The surface this nanobody covers is a stretch of β-strand and its neighbouring loops on the target, a bacterial plasmid stabilization system protein. All structures and binding outcomes here come from computer prediction, and none from an assay.

Target sequence: MKYQVKPIKPRLSEYLNRYNLFEKWEKAKNFLANDLSHPSLNFEKIILKSTVFYSFRIDKKYRGICVLNKGRMEIILFTNHYK

Starting nanobody: QVQLQESGGGLVQTGGSLRLSCKASGRTFAINRMAWSRQAPGKQREFVASIRVFAPRAYYSGSVKGRFTVSRDNAKETVYLQMNDLKPEDSAVYYCAATVTVLLGGGFTRTDYWGRGTQVTVSS

This is the structural model for those sequences.
């Protein structure tokens, strides 16, 4: 199953730079585009107020949150684990 | 909020096969993963197999790998466990589980929903 990953917004790029995650994000983006089942992603459906979102790992500490719509993926935020 | 009903258990000879089914109902859109576990008398419940609902990937315990296959029919909201080359040590109550992951406050909460189980008995 393949999705076209939309360009991330500037605020998300700033986050990646701040935490030195750009190289790890590029690797995760390649898996997101080609193989959502790849074990390193730990791609997971999550629910917020009856709305479906998806989580994936960038590394052991950081995750991305995204939405899927008709073959496209939009990254909503990056986070280092909700406490 | 998620209900699970297992079926397909029974009595079978060593070397035989069985196919278990688990139908999910309720808030099935929220299910992240479905799994099979089993519990023999006097033992703790152990993981058997699981499958992710979206971008499916199957996982197996070492004791069943190569003999058991987990699969899912999305249209029927049903997960299956094909059990081949059954052995007496496979005798147990088999439980189906579904995991929902909810984002609440500052974190993820994973909730498991369990079925009532189905008995599998493998005779010598």
């Amino acid at each position: 199953m393949k999705y076209q990953v939309k360009p991330i917004k500037p605020r998300l790029s700033e986050y990646l730079n701040r935490y030195n995650l750009f190289e790890k994000w590029e690797k995760a983006k390649n898996f997101l585009a080609n193989d959502l089942s790849h074990p390193s992603l730990n791609f997971e459906k999550i629910i917020l107020k009856s709305t479906v979102f998806y989580s994936f790992r960038i590394d052991k500490k950081y995750r991305g949150i995204c939405v899927l719509n008709k073959g496209r993926m939009e990254i909503i935020l990056f986070t280092n684990h909700y406490k | 909020q998620v209900q699970l009903q297992e079926s397909g258990g029974g009595l079978v000879q060593t070397g035989g096969s069985l196919r278990l089914s688990c139908k999910a109902s309720g808030r099935t859109f929220a299910i992240n993963r479905m799994a099979w576990s089993r519990q023999a008398p006097g033992k703790q419940r152990e993981f058997v197999a699981s499958i992710r609902v979206f971008a499916p990937r199957a996982y197996y315990s070492g004791s069943v790998k190569g003999r058991f296959t987990v699969s899912r029919d999305n249209a029927k909201e049903t997960v299956y466990l094909q059990m081949n080359d059954l052995k007496p040590e496979d005798s147990a109550v088999y439980y189906c589980a579904a995991t929902v992951t909810v984002l609440l406050g500052g974190g993820f909460t994973r909730t498991d929903y369990w079925g009532r189980g189905t008995q599998v008995t493998v005779s010598s």

Numbering runs sequentially along each chain, not by an antibody scheme. Edits are always in the binder, and each mutant is built on the best design so far, which I call the working design.

First comes A30->E + T101->R + G106->N. In CDR1, A30 rests on target I47. In CDR3, T101 hydrogen-bonds to target E44, contacts I46 and pairs backbones with I47, while G106 grazes target Y82 and K83. Set against the working design, the mutant's predicted binding is inferior. R101 makes a salt bridge to target E44 but loses I46, and binder N32 loses its hydrogen bond to E44. The new charge pair may not repay those losses, though three edits share the result.

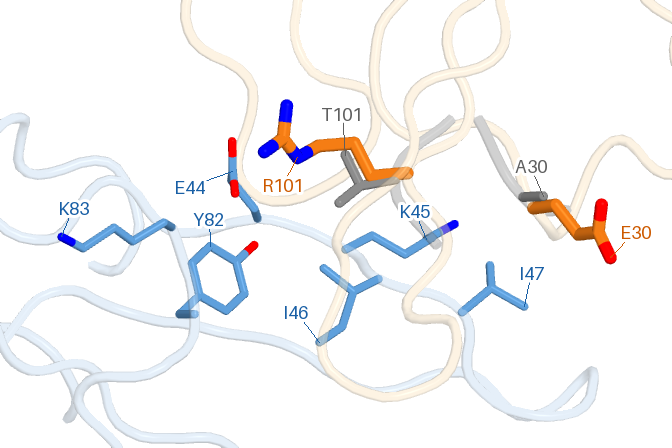
T101->R and A30->E near target E44, I46 and I47, with old side chains gray, new ones orange and target residues blue. Here and below, any dashes link polar atoms that lie close in one sampled model; some don't hold up in repeat predictions, and the text doesn't count them.

G107->R changes a CDR3 glycine that only brushes target Y82. The prediction flags it as probably looser than the working design. The arginine lies against target K83, so repulsion between positive charges is a likely cause.

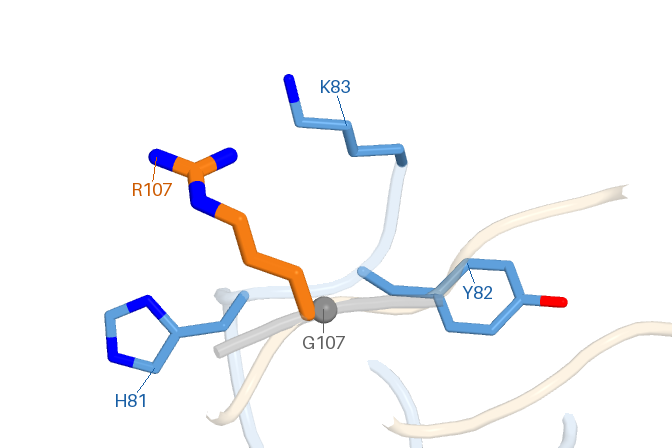
G107->R beside target H81, Y82 and K83.

I31->L alters a CDR1 residue that hardly meets target K45. Predicted affinity sinks far below the working design's, and the model cannot place the binder reliably. The contacts don't explain this; isoleucine's branching near the backbone may help shape the loop.

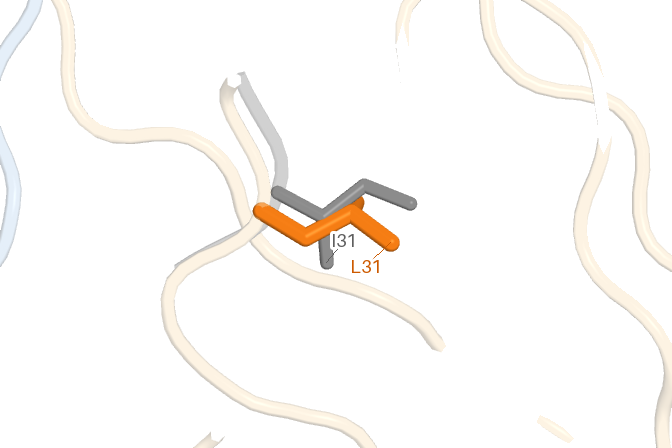
I31->L, with no target residue near enough to draw.

P56->S replaces a CDR2 proline in glancing contact with target S37. Beside the working design, modelled binding is far inferior, with no dependable docking. Proline restricts the backbone, so it may be holding its neighbours in position.

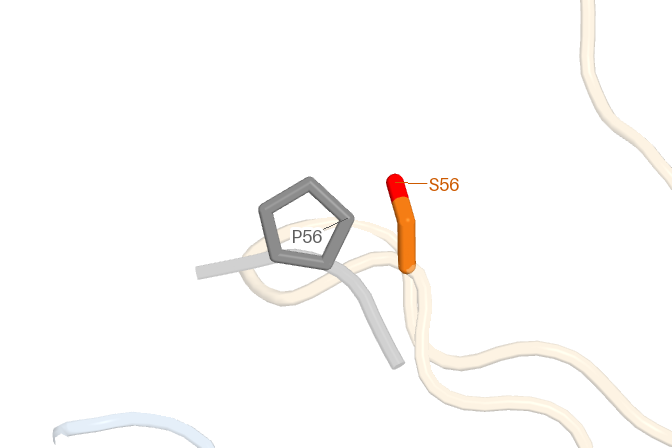
P56->S, with no target residue within drawing range.

Next is F54->M + G107->F + F108->Y. CDR2's F54 nestles among target M1, Y3, L36, F43, Y54 and L68. G107 skims target Y82, and CDR3's F108 lies on target I46, S55, R63 and Y82. This one is flagged as probably far looser, and its placement is uncertain. Disturbing two well-surrounded rings could explain that, but no single edit can be blamed.

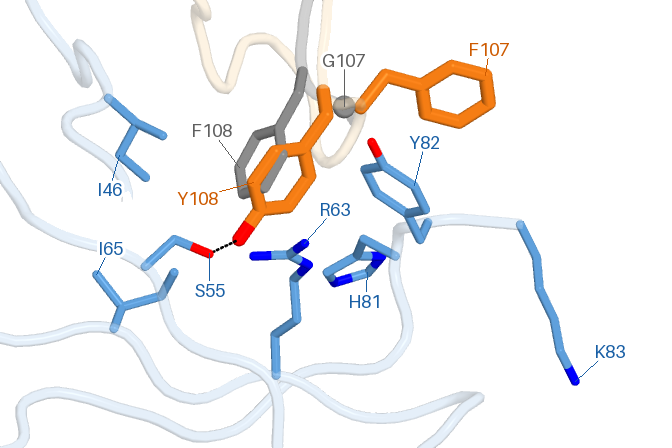
F108->Y and G107->F near target I46, S55, R63 and Y82.

L103->F changes a CDR3 leucine that pairs backbones with target I47 and leans on L48 and Y82. Predicted affinity rises, making this the working design. F103 keeps the backbone bond and target L48, and trades Y82 for I65 and T79. Binder F108 also leaves target Y82, gaining T79 and H81. The larger ring probably fills this mostly nonpolar patch better.

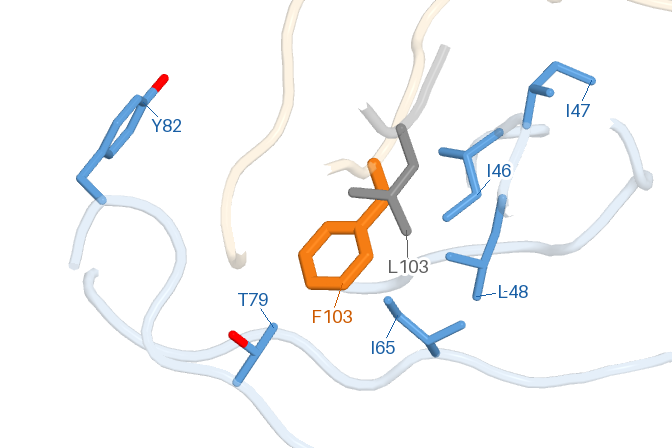
L103->F among target I47, L48, I65, T79 and Y82.

Then comes N32->Q + R57->H + G106->K. CDR1's N32 hydrogen-bonds to target E44 and the K45 backbone, CDR2's R57 contacts target P39, and G106 skirts target T79 to H81. Against the working design, computed binding is inferior. Q32 makes neither hydrogen bond, H57 still meets target P39, and K106 finds no lasting partner. Binder R33 gains a salt bridge to target E44, but the mix of gains and losses points to no single cause.

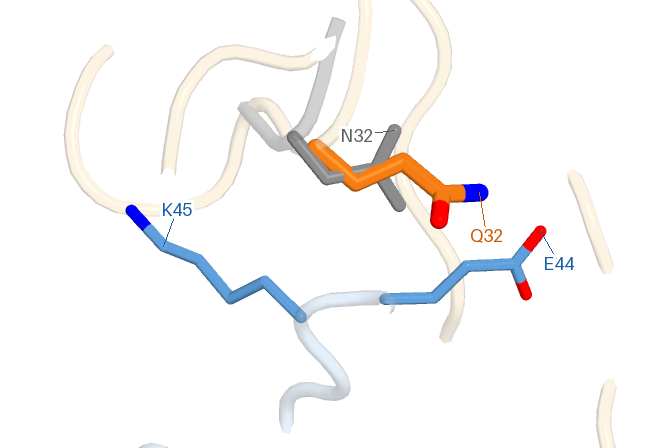
N32->Q next to target E44 and K45.

F29->D removes a CDR1 ring that covers target I47 and V52, at a position whose backbone bonds to target K45. It is predicted to be about indistinguishable from the working design, which stays. D29 keeps only the backbone bond, while binder R27 and G106 gain hydrogen bonds to target S50 and T79. Either the ring adds little or those bonds compensate.

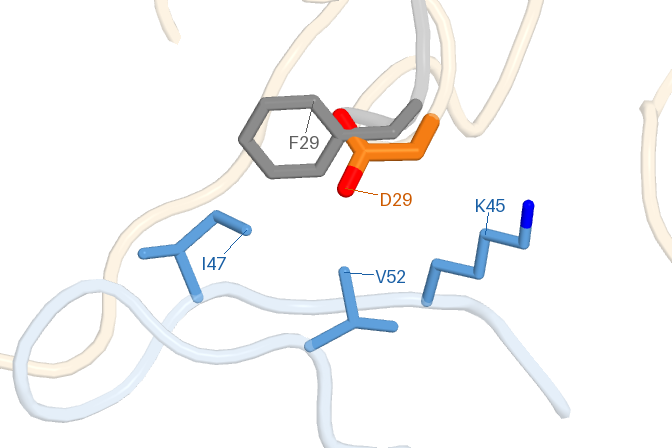
F29->D near target K45, I47 and V52.

In A30->M + A55->P + G106->N, A30 starts on target I47, CDR2's A55 on target L36 and S37, and G106 at the fringe of target T79 to H81. Modelled affinity rises, and all three edits enter the working design. M30 stays on target I47, P55 adds target M1 and F43, and N106 just reaches target H81. Binder I31 gains a backbone bond to target K45. Proline may both stiffen CDR2 and widen its nonpolar contact, but the credit belongs to the set.

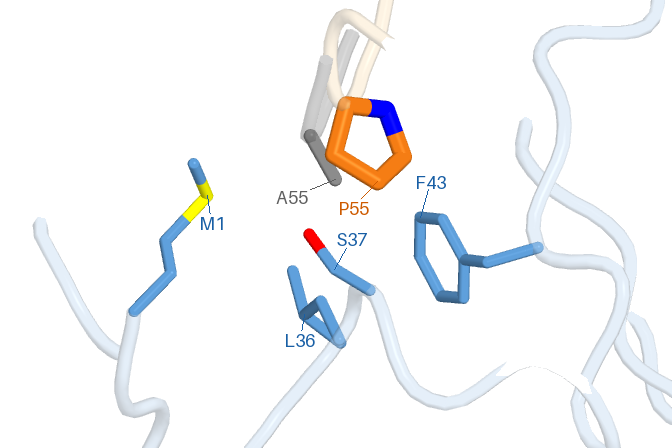
A55->P against target M1, L36, S37 and F43.

F54->V shrinks the side chain lying among target M1, L36, F43, Y54 and L68. Compared with the working design, predicted binding is far inferior. Valine reaches only target Y54, and binder P55 loses target M1. Being hydrophobic is apparently not enough here, since the pocket seems to need the ring's bulk.

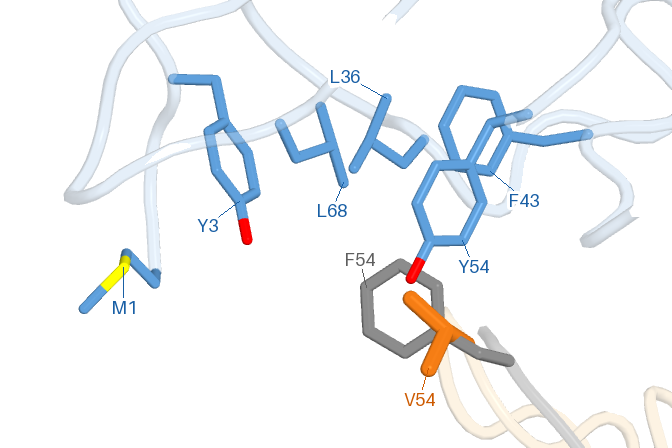
F54->V with target M1, Y3, L36, F43, Y54 and L68.

Now take P55->L + T101->D + F103->Y. P55 touches target M1, L36, S37 and F43. T101 contacts target I46, F103 contacts target L48, I65 and T79, and both pair backbones with target I47. The prediction flags this mutant as far looser. L55 keeps only target L36 and F43, and D101 puts a negative charge beside target E44. Y103 hydrogen-bonds to target T79 and meets I46, but gives up L48 and I65. Repulsion and lost packing probably both count.

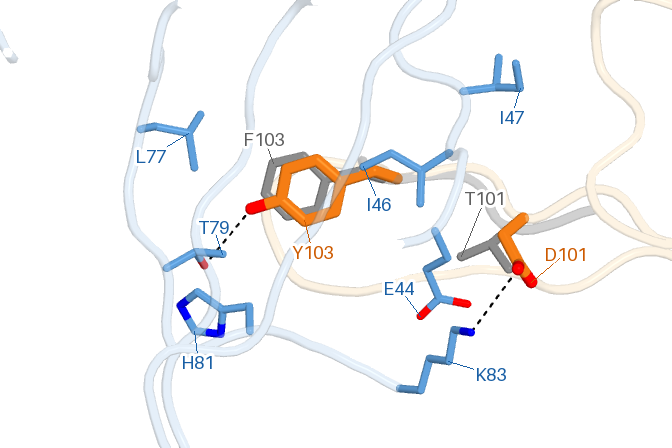
F103->Y and T101->D near target E44, I46, I47 and T79.

N32->S shortens a residue that lies along target K45 and hydrogen-bonds to its backbone. Affinity probably stays level, so the working design keeps N32. Serine retains the contact without the hydrogen bond, suggesting that this bond is dispensable.

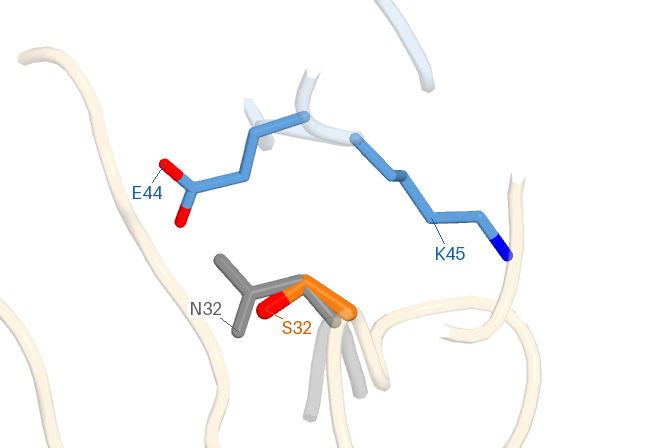
N32->S beside target E44 and K45.

M30->L swaps the side chain resting on target I47. Measured against the working design in the model, binding is inferior. Leucine still touches target I47, while binder F103 loses target I65. Perhaps flexible methionine fits more easily, but the local contacts don't settle it.

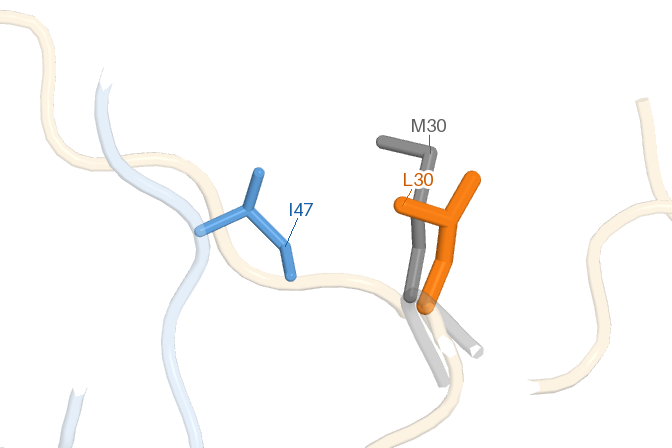
M30->L next to target I47.

V53->T adds polarity at a CDR2 position that scarcely reaches target K45. It comes out as probably indistinguishable in binding, and is not kept. Threonine has valine's shape and stays just as peripheral. Binder F103 loses target I65 here too, so that loss alone is unlikely to explain the previous result.

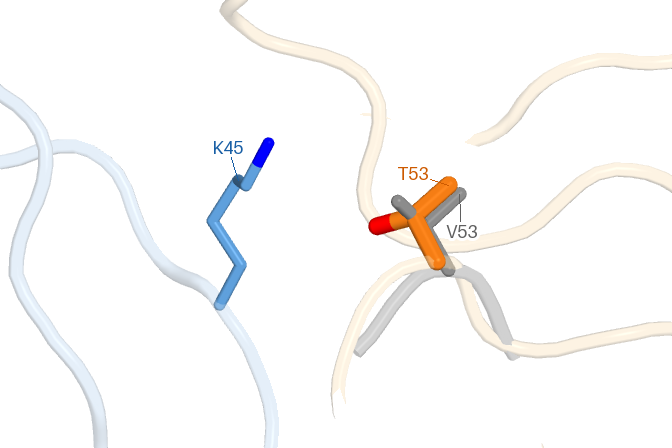
V53->T near target K45.

N32->L + F108->G + R110->F affects N32's bond to the target K45 backbone, F108's contacts with target I46, S55, R63 and Y82, and the salt bridge from CDR3's R110 to target E44. Predicted affinity falls far below the working design's, with no trustworthy binding arrangement. Removing a large ring and a charge pair together is a plausible cause, though their shares are unknown.

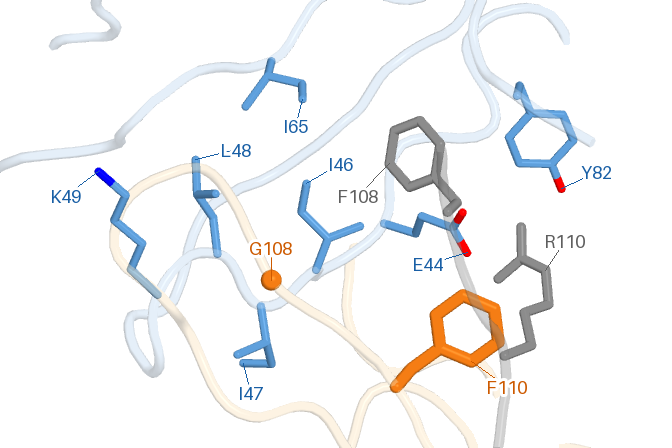
F108->G and R110->F overlaid on the earlier design's pose, near target E44, I46, I65 and Y82.

G107->R comes up again, with the glycine now brushing target H81. Set against the working design, its predicted binding is superior, and it is carried forward. R107 holds no steady contact and is no longer against target K83, while binder N106 gains a hydrogen bond to target T79. The intervening edits have probably repositioned the loop, so the same arginine now helps indirectly.

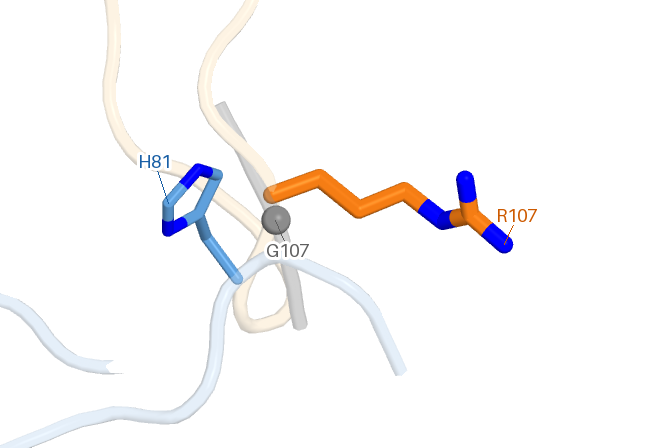
G107->R near target H81.

With I31->D + T101->L + R110->H, the old contacts are I31's backbone bond to target K45, T101's hold on target I46 and I47, and R110's salt bridge to target E44. The mutant is flagged as probably far looser, and the model settles on no clear docking. Position 31 has already proved sensitive, and short, mostly neutral histidine is a poor stand-in for arginine, so several causes are possible.

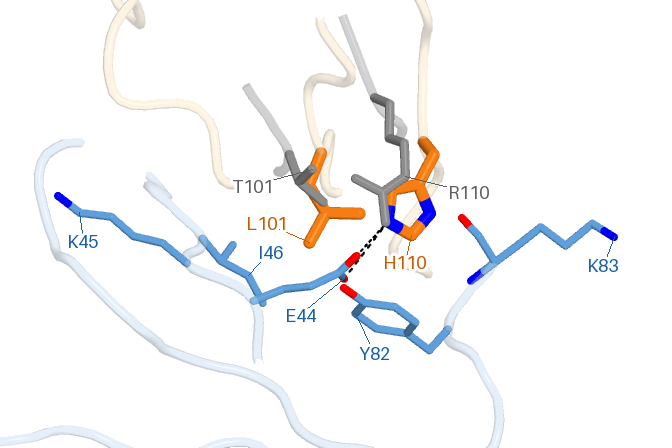
T101->L and R110->H near target E44, K45 and I46.

R52->Q + T101->Y + F103->Y changes CDR2's R52, which grazes target N42 and F43, along with T101 on target I46 and F103 on target L48, I65, L77 and T79. Computed affinity drops far below the working design's, again without a reliable placement. Two tyrosines may crowd the backbone pairing with target I47, although neither is tested alone.

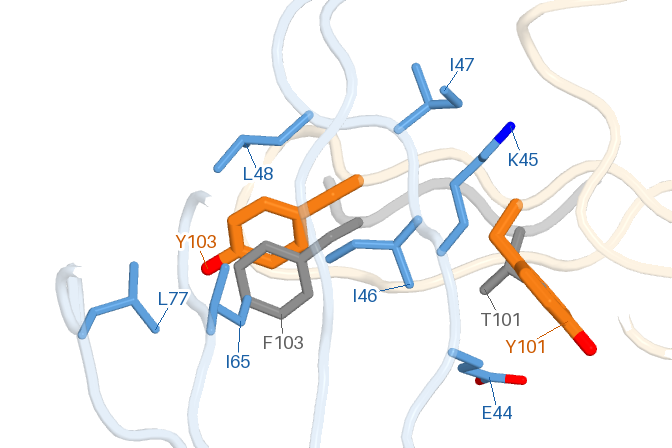
F103->Y and T101->Y overlaid on the earlier design's pose, near target I46, I47, L48 and I65.

The best design overall carries A30->M + A55->P + L103->F + G106->N + G107->R. It is predicted to bind far better than the start, with a confidently modelled interface.

Its sequence: QVQLQESGGGLVQTGGSLRLSCKASGRTFMINRMAWSRQAPGKQREFVASIRVFPPRAYYSGSVKGRFTVSRDNAKETVYLQMNDLKPEDSAVYYCAATVTVFLGNRFTRTDYWGRGTQVTVSS

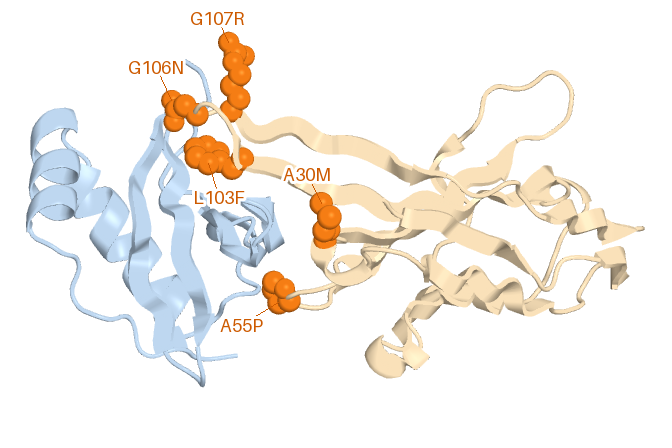
The whole final complex, with the target pale blue, the binder pale orange and side chains that differ from the start as orange spheres.

So what does this target want? The predictions favor backbone pairing along its strand, with binder 29 and 31 bonding to target K45 and binder 101 and 103 to target I47. They favor phenylalanine at binder 54 for the pocket around target L36, F43 and Y54, and at 103 for target L48, I65, L77 and T79. Binder F108 spans target I46, R63 and H81, and R110 pairs with target E44, though both are changed only in combinations.

Around that core, the modelled preferences are methionine over leucine at binder 30, isoleucine at 31, proline at 56 and probably 55, and small threonine at 101, whose replacements all come in poorer multi-edit mutants. Binder 29, 32 and 53 each tolerate a polar swap. The predictions argue against shrinking 54, and less firmly against tyrosine at 103 or an acid beside target E44. Arginine at 107 depends on context, and is favored only when it stays clear of target K83.